# A nanobody against V-type ATP synthase subunit F

The surface this nanobody covers is a largely helical patch on subunit F of a Bacillota V-type ATP synthase, where hydrophobic side chains lie among polar and charged ones. The structures are computed, not measured, so every effect on binding is a prediction.

Target: MKALVLSDNMDTLTGMRLAGIDGKIIHERSELISELNEIYQKKDIGLVIITESLAEKAKDEISLLKLKKGPPIIIEVPDRQGSRRPPDFLTRYIKESVGIKI

Starting nanobody: QVQLVESGGSLVQPGGSLRLSCAASGRTSDDDAMGWFRQAPGKEREFVAAINWDGAITNYADSAKGRFTLSRDNTKNTVYLQMNSLKPDDTAVYYCAAVNRIFPVEGAEEYDYWGQGTQVTVSS

Predicted structure:
């Protein structure tokens, strides 16, 4: 299963790359829609991980995609919050919440 | 190979209504967006409206908002553009277009398949 992280936060992307998961930095709604269009056209990604603050910019579109049969599977993950969170928080969240080994 | 056939273009008076249809055939993808563009004489083709694969998401050009409604019937592989409150500025050849995208796109260069066009003329 090939995975891709979409986030507006570079620290999130850096943390996921340390876990071996590629990602793209996305700041605006139009960029997110364009990237999702590419993902569904190429069909080489099985899991799309989107941080919640980014997903909110296209809330209706993301909700629609979650109802669509995969692949890809779309999951939202929390944004990294403050310095209290360990660097591997998102990878542990995904493993524990979704059951996907990364 | 996708083939698109527009119909419903006509001469109407200002304030009138018209419904355009675009029938698609040969399509094999469930993930297509479809849209309408128009071209008046001497002008470039411009975006009117687009709709995603299941009809839940639509985008409209500012000139179309509040007057035009785009819908689709996937059992007939057809999209419909209901045009109300027509103005002389709406006179154009209207083209149906399609592309393998999960969400609507507005640029004409994004679309891979085009119909032949149907003429809409709004004149008193």
């Amino acid at each position: 299963m090939k995975a891709l992280v979409l986030s507006d936060n570079m620290d999130t992307l850096t943390g996921m790359r340390l876990a071996g998961i590629d990602g793209k930095i996305i700041h605006e709604r139009s960029e997110l829609i364009s990237e999702l269009n590419e993902i569904y056209q190429k069909k080489d990604i099985g899991l799309v991980i989107i941080t919640e603050s980014l997903a909110e910019k296209a809330k209706d579109e993301i909700s629609l995609l979650k109802l669509k049969k995969g692949p890809p599977i779309i999951i939202e993950v929390p944004d990294r919050q403050g310095s209290r969170r360990p660097p591997d928080f998102l990878t542990r969240y995904i493993k524990e919440s979704v059951g996907i080994k990364i | 190979q996708v083939q698109l056939v527009e119909s419903g273009g006509s001469l109407v008076q200002p304030g009138g209504s018209l419904r355009l249809s675009c029938a698609a055939s040969g399509r094999t993808s469930d993930d297509d967006a479809m849209g309408w563009f128009r071209q008046a004489p001497g002008k470039e083709r411009e975006f009117v409206a687009a709709i995603n694969w299941d009809g839940a998401i639509t985008n409209y050009a500012d000139s179309a908002k509040g007057r035009f409604t785009l819908s689709r019937d996937n059992t007939k592989n057809t999209v419909y553009l209901q045009m109300n409150s027509l103005k002389p500025d709406d006179t154009a050849v209207y083209y149906c277009a399609a592309v393998n995208r999960i969400f609507p796109v507005e640029g004409a260069e994004e679309y891979d398949y085009w119909g032949q066009g149907t003429q809409v003329t709004v004149s008193s």

Numbering runs sequentially along each chain, not by an antibody scheme. At the outset, the nanobody's CDR3 lies over the target's I33, L36, N37, Y40 and L65, CDR2 meets E61 and L64, and CDR1 reaches K43 and K68. Every change is to the nanobody, and each mutant is compared with the parent sequence, the best design up to that point.

## N100Y and F103W

In CDR3, N100 grazes the target's Q41, while F103 sits against I33, L36, N37, E61 and L65. Should N100Y with F103W be avoided? Yes, predicted binding drops sharply. The mutant finds no reliable placement. Tryptophan may be too bulky here, though the tyrosine could share the blame.

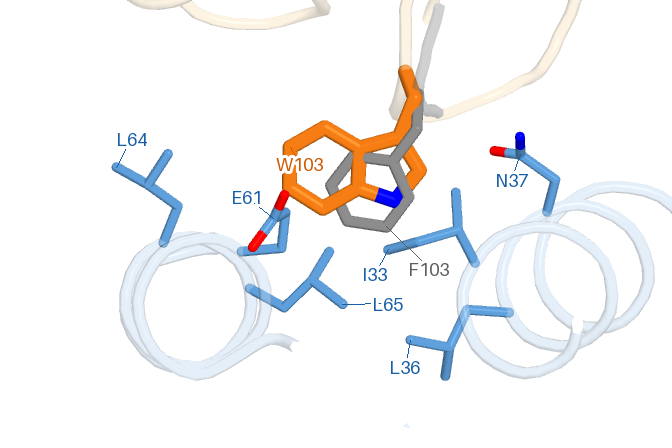
F103W by the target's I33, L36 and L65, with the old side chain gray, the new one orange and target residues blue. These views use one predicted model apiece and draw its polar contacts as dashes; some don't hold up in repeat predictions, and the text doesn't count them.

## N100L, R101H and F103D

Between N100 and F103, R101 leans on the target's N37 and hydrogen-bonds to Q41. Would you expect N100L, R101H and F103D to loosen the nanobody's hold? Yes, the modelled hold is far looser, and the binding geometry is uncertain. Putting aspartate among hydrophobic residues and beside the target's acidic E61 is a plausible cause.

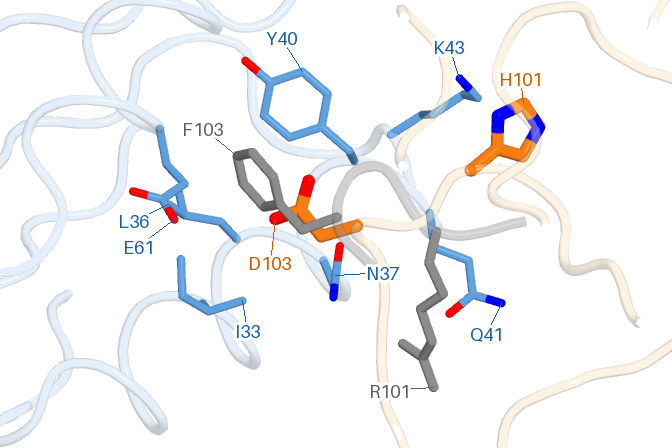
F103D and R101H, laid onto the parent's pose, near the target's L36, N37, Q41 and E61.

## R101Y and V105T

R101 meets the target's N37 and Q41, and V105 only brushes N37. What do R101Y and V105T do to the strength of the complex? They strengthen it greatly in the prediction, and this mutant becomes the parent sequence.

Y101 rests against the target's N37 and Q41, while T105 makes no lasting contact. The nanobody's N100 gains a backbone hydrogen bond to Q41, and F103 loses its packing against N37. A flat ring may suit these amide side chains better than flexible arginine does, but neither change is tested alone.

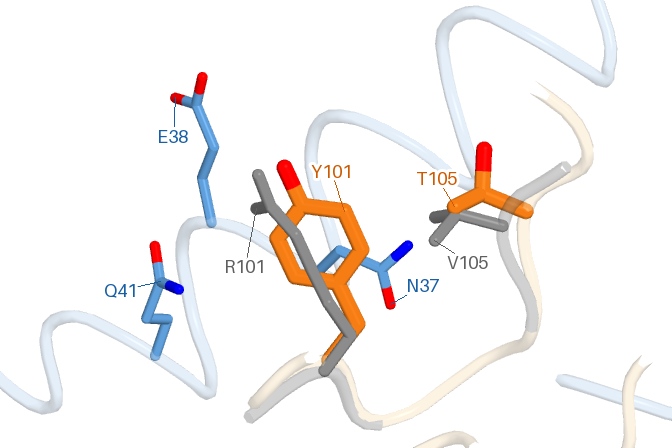
R101Y and V105T beside the target's N37, E38 and Q41.

## N100D and Y101F

N100 now has its backbone bond to the target's Q41, and Y101 covers N37 and Q41. Should N100D with Y101F be avoided? Not necessarily; the pair is predicted to be neutral, and the parent sequence stays. F101 keeps the same contacts, suggesting that the hydroxyl is dispensable. D100 only skims Q41, and the nanobody's D31 loses its salt bridge to K43.

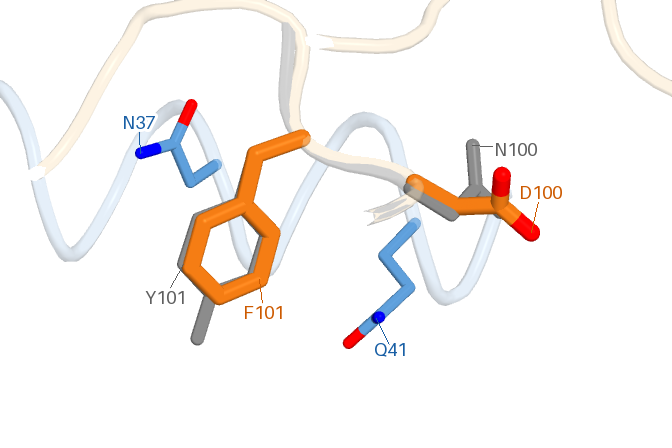
Y101F and N100D beside the target's N37 and Q41.

## D31E, A33T and F103L

In CDR1, D31 forms salt bridges with the target's K43 and K68, and A33 has no regular partner. F103 nestles among the target's I33, L36, E61 and L65. Would you expect D31E, A33T and F103L to loosen the hold? No, they are predicted to tighten it, and all three enter the parent sequence.

E31 keeps only the bridge to K68, T33 stays clear of the target, and L103 matches phenylalanine's contacts. The nanobody's A56 slips off L64, and I102 stops packing against N37. Leucine may fit more comfortably, but the contacts do not explain the gain.

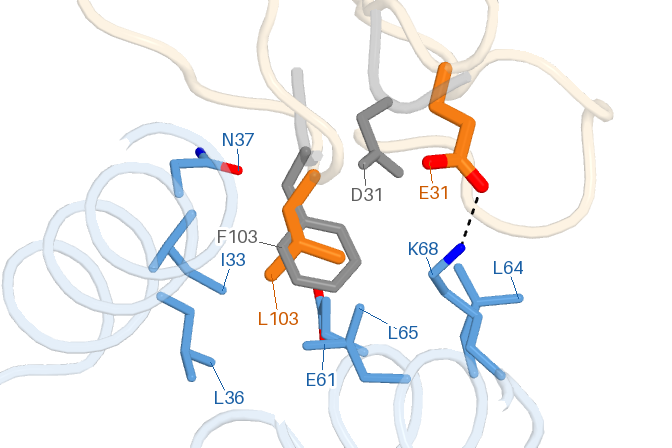
F103L and D31E near the target's I33, L36, L65 and K68.

## Y101T and L103F

Y101 spans the target's N37 and Q41, and L103 lies against I33, L36, E61 and L65. What do Y101T and L103F do to the complex? They weaken it severely in the model. T101 no longer reaches Q41, and the restored F103 misses I33. Since earlier parents tolerate phenylalanine, losing the ring at 101 may be much of the cost.

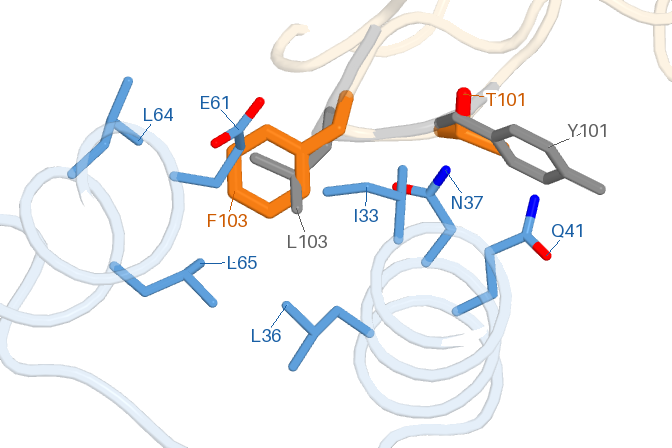
L103F and Y101T near the target's I33, L36, N37 and Q41.

## I57Y, N59Y and I102K

In CDR2, I57 touches the target's D60, E61 and L64, and N59 just reaches R29 and E61. In CDR3, I102 sits against Y40, L65 and K68. Should I57Y, N59Y and I102K be avoided? Together, yes: predicted binding falls steeply, and no dependable pose emerges. Lysine would bring a like charge up to the target's K68, and the tyrosines may crowd CDR2.

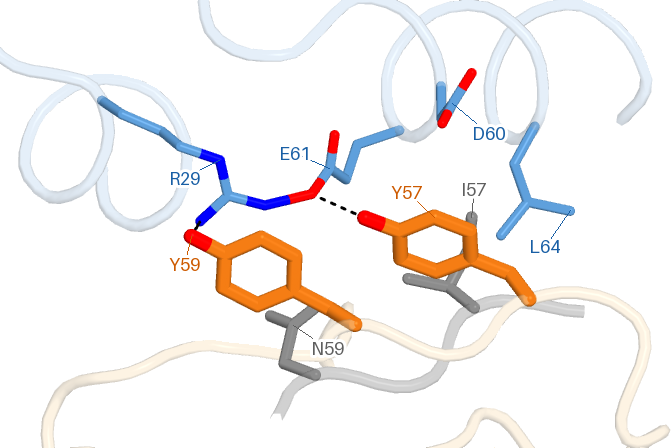
I57Y and N59Y near the target's R29, D60, E61 and L64.

## I102Q, L103Y and T105P

I102 and L103 cover the target's hydrophobic patch around L65, both with backbone hydrogen bonds to N37, which T105 brushes. Would you expect I102Q, L103Y and T105P to loosen the hold? Yes, the computed hold is much looser, with no settled arrangement. Polar groups may be costly to bury here, and proline could distort the loop.

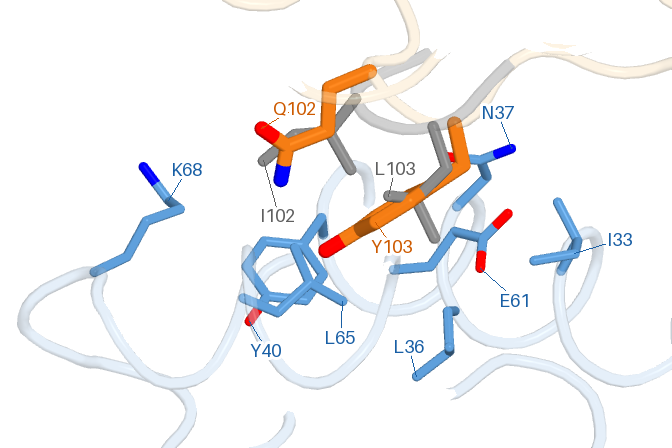
L103Y and I102Q, laid onto the parent's pose, near the target's L36, Y40 and L65.

## I102M and E110D

I102 touches the target's Y40, L65 and K68, while E110, further along CDR3, grazes S34. What do I102M and E110D do to the complex? They are predicted to weaken it. M102 keeps its backbone bond but loses L65, and D110 falls out of contact, although L103 now meets N37. Unbranched methionine may fill this space less snugly.

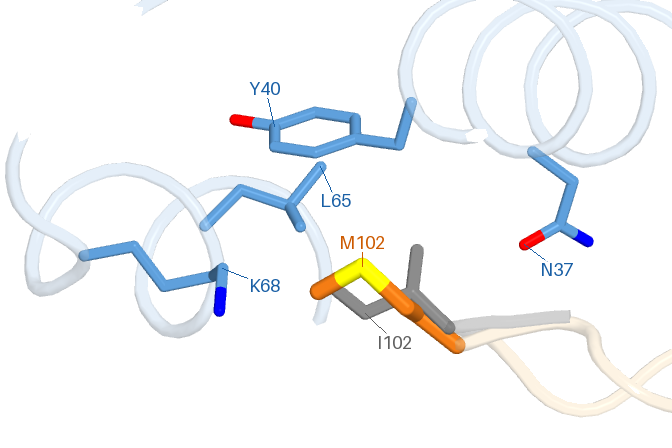
I102M among the target's N37, Y40, L65 and K68.

## I57K and N100Y

I57 rests on the target's D60, E61 and L64, and N100 has its backbone bond to Q41. Should I57K with N100Y be avoided? Yes, predicted binding drops. Y100 preserves the bond, and the nanobody's E31 gains contacts with K43 and K68. K57 forms a salt bridge with E61 but gives up D60 and L64 and approaches the positive R29. Lost packing and repulsion probably outweigh the new bridges.

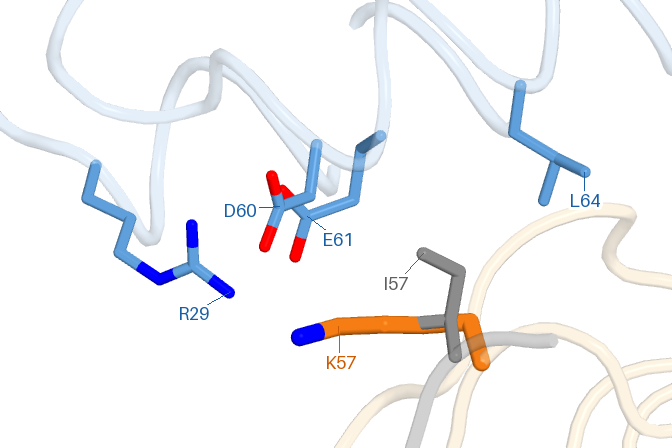
I57K near the target's R29, D60, E61 and L64.

## I102L and E106Y

I102 lies against the target's Y40, L65 and K68, while E106 in CDR3 has no consistent partner. Would you expect I102L and E106Y to loosen the hold? No, the modelled hold tightens, and both join the parent sequence.

L102 keeps isoleucine's contacts. Y106 settles against the target's R29 and S30 and hydrogen-bonds to R29. The nanobody's N59 gains hydrogen bonds to R29 and E61, and L103 adds packing against N37. The wider interface likely helps, though the two changes cannot be separated.

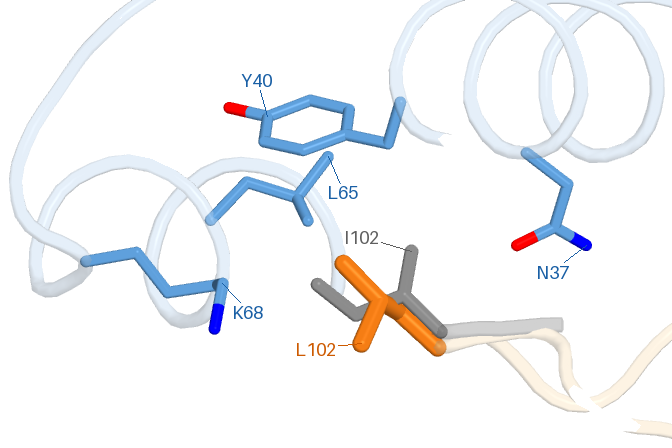
I102L among the target's N37, Y40, L65 and K68.

## L103F and P104R

L103 touches the target's I33, L36, N37, E61 and L65, while P104 merely skims I33. What do L103F and P104R do to the complex? They weaken it drastically in the prediction, leaving no convincing pose. Proline may hold CDR3 in shape, though the larger residue at 103 could also contribute.

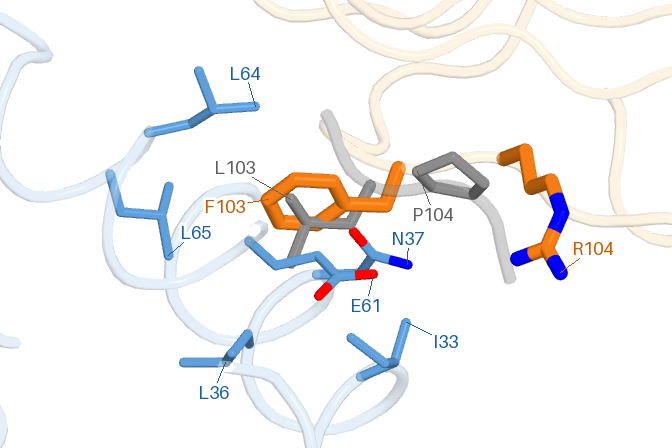
L103F and P104R near the target's I33, L36 and L65.

## N52I and P104D

N52 in CDR2 lightly touches the target's L64, as P104 does I33. Should N52I with P104D be avoided? Yes, predicted binding plunges, and the nanobody cannot be placed reliably. Such faint contacts do not explain the loss, so one or both residues may support loop structure.

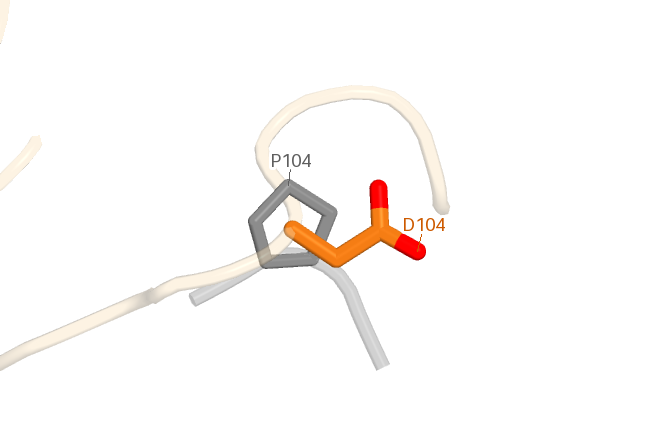
P104D, with no target residue close enough to be drawn.

## Y101K, L102H and T105L

Y101 covers the target's N37 and Q41, L102 meets Y40, L65 and K68, and T105 skirts I33, S34 and N37. Would you expect Y101K, L102H and T105L to loosen the hold? Yes, it is predicted to loosen greatly, and the pose becomes doubtful. Trading both the ring at 101 and the leucine at 102 for more polar side chains probably undermines the central packing.

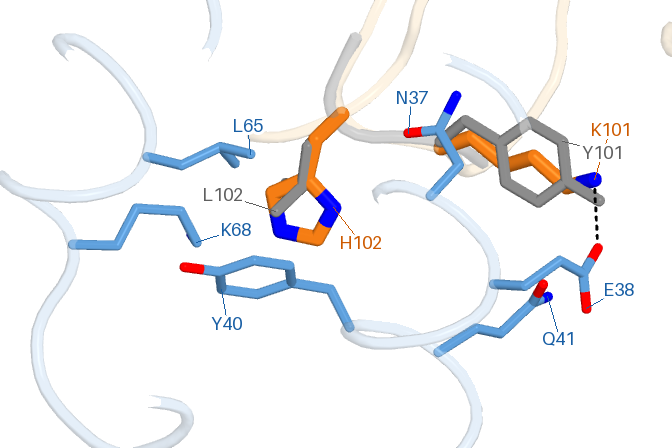
L102H and Y101K near the target's N37, Y40, Q41 and L65.

## I57V and T105Q

I57 leans on the target's E61 and L64, while T105 lies loosely by I33, S34 and N37. What do I57V and T105Q do to the complex? They weaken it sharply in the model. V57 keeps its partners and adds D60. Q105 hydrogen-bonds to S34, while the nanobody's E110 loses its own bond to that serine. This exchange hardly explains so large a drop.

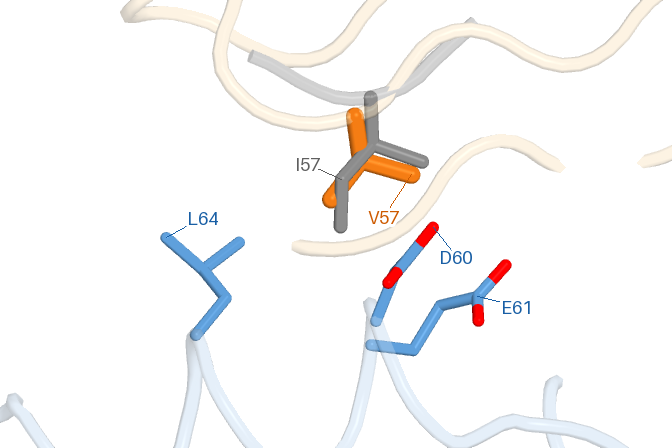
I57V beside the target's D60, E61 and L64.

## Y101V and L102F

Y101 lies across the target's N37 and Q41, and L102 against Y40, L65 and K68. Should Y101V with L102F be avoided? Yes, computed binding declines. F102 retains leucine's contacts, but V101 falls short of Q41, as threonine does. That lost reach is the likelier cause.

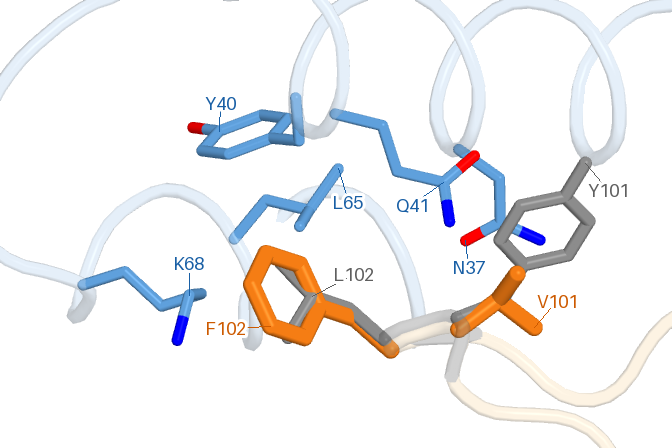
L102F and Y101V near the target's N37, Y40, Q41 and L65.

## N52Y and Y106W

N52 grazes the target's L64, and Y106 rests on R29 and S30, hydrogen-bonding to R29. Would you expect N52Y and Y106W to loosen the hold? Yes, the predicted hold is far weaker, with no trustworthy placement. Tryptophan lacks tyrosine's hydroxyl, and losing asparagine at 52 may again disturb CDR2.

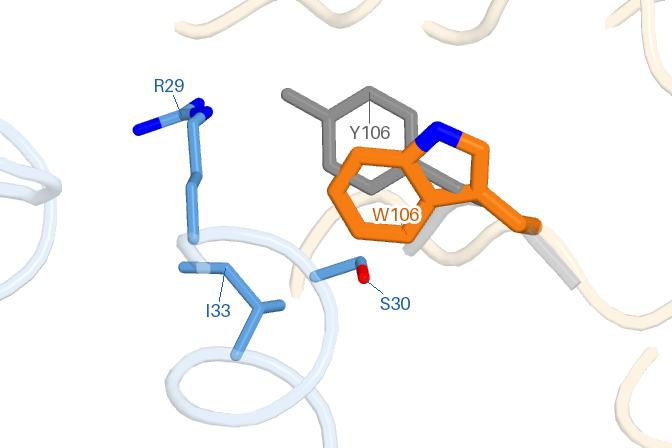
Y106W near the target's R29, S30 and I33.

## N100S and L103V

N100 has its backbone bond to the target's Q41, and L103 touches I33, L36, N37, E61 and L65. What do N100S and L103V do to the complex? They are predicted to weaken it. S100 adds a hydrogen bond to Q41, and the nanobody's E31 leans on K68, but V103 loses its packing against I33, L36 and N37. Valine is probably too short.

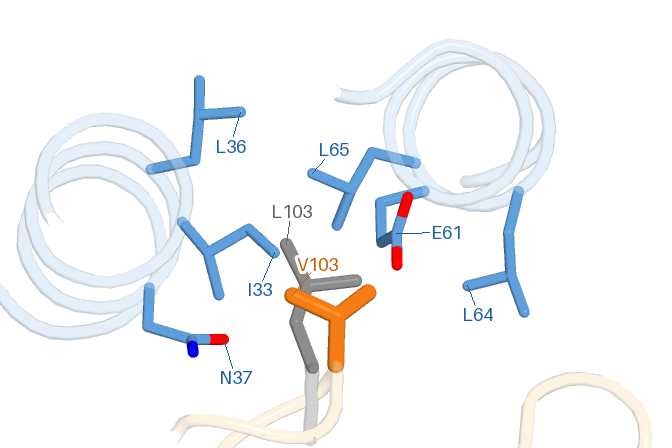
L103V near the target's I33, L36, N37 and L65.

## What this target wants from a binder

The best design carries D31E, A33T, R101Y, I102L, F103L, V105T and E106Y. It has a confidently modelled interface and is predicted to bind far better than the starting nanobody.

Final nanobody: QVQLVESGGSLVQPGGSLRLSCAASGRTSDEDTMGWFRQAPGKEREFVAAINWDGAITNYADSAKGRFTLSRDNTKNTVYLQMNSLKPDDTAVYYCAAVNYLLPTYGAEEYDYWGQGTQVTVSS

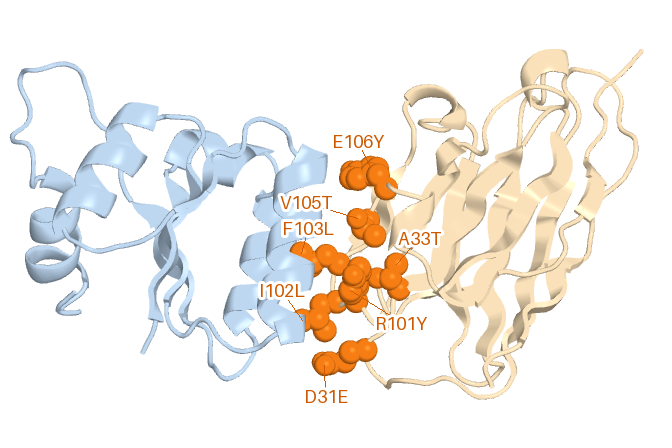
The final complex, with the target pale blue, the nanobody pale orange and the changed side chains as orange spheres.

The predictions favor a hydrophobic center in CDR3: leucine at 102 against the target's Y40, L65 and K68, and leucine at 103 against I33, L36 and L65, both with backbone hydrogen bonds to N37. On either side, they favor an aromatic ring at 101 over N37 and Q41, and tyrosine at 106 beside R29 and S30. At the rim, the nanobody keeps an acidic residue at 31 for K68, W53 and I57 for L64, N59 for R29 and E61, and E110 for S34.

Because the changes come in groups, the cautions are inferences. The predictions disfavor polar or charged residues at 102 and 103, a side chain much larger or smaller than leucine at 103, short residues at 101, lysine at 57, and replacement of N52 or P104. An added hydrogen bond or salt bridge does not appear to repay lost packing on this surface.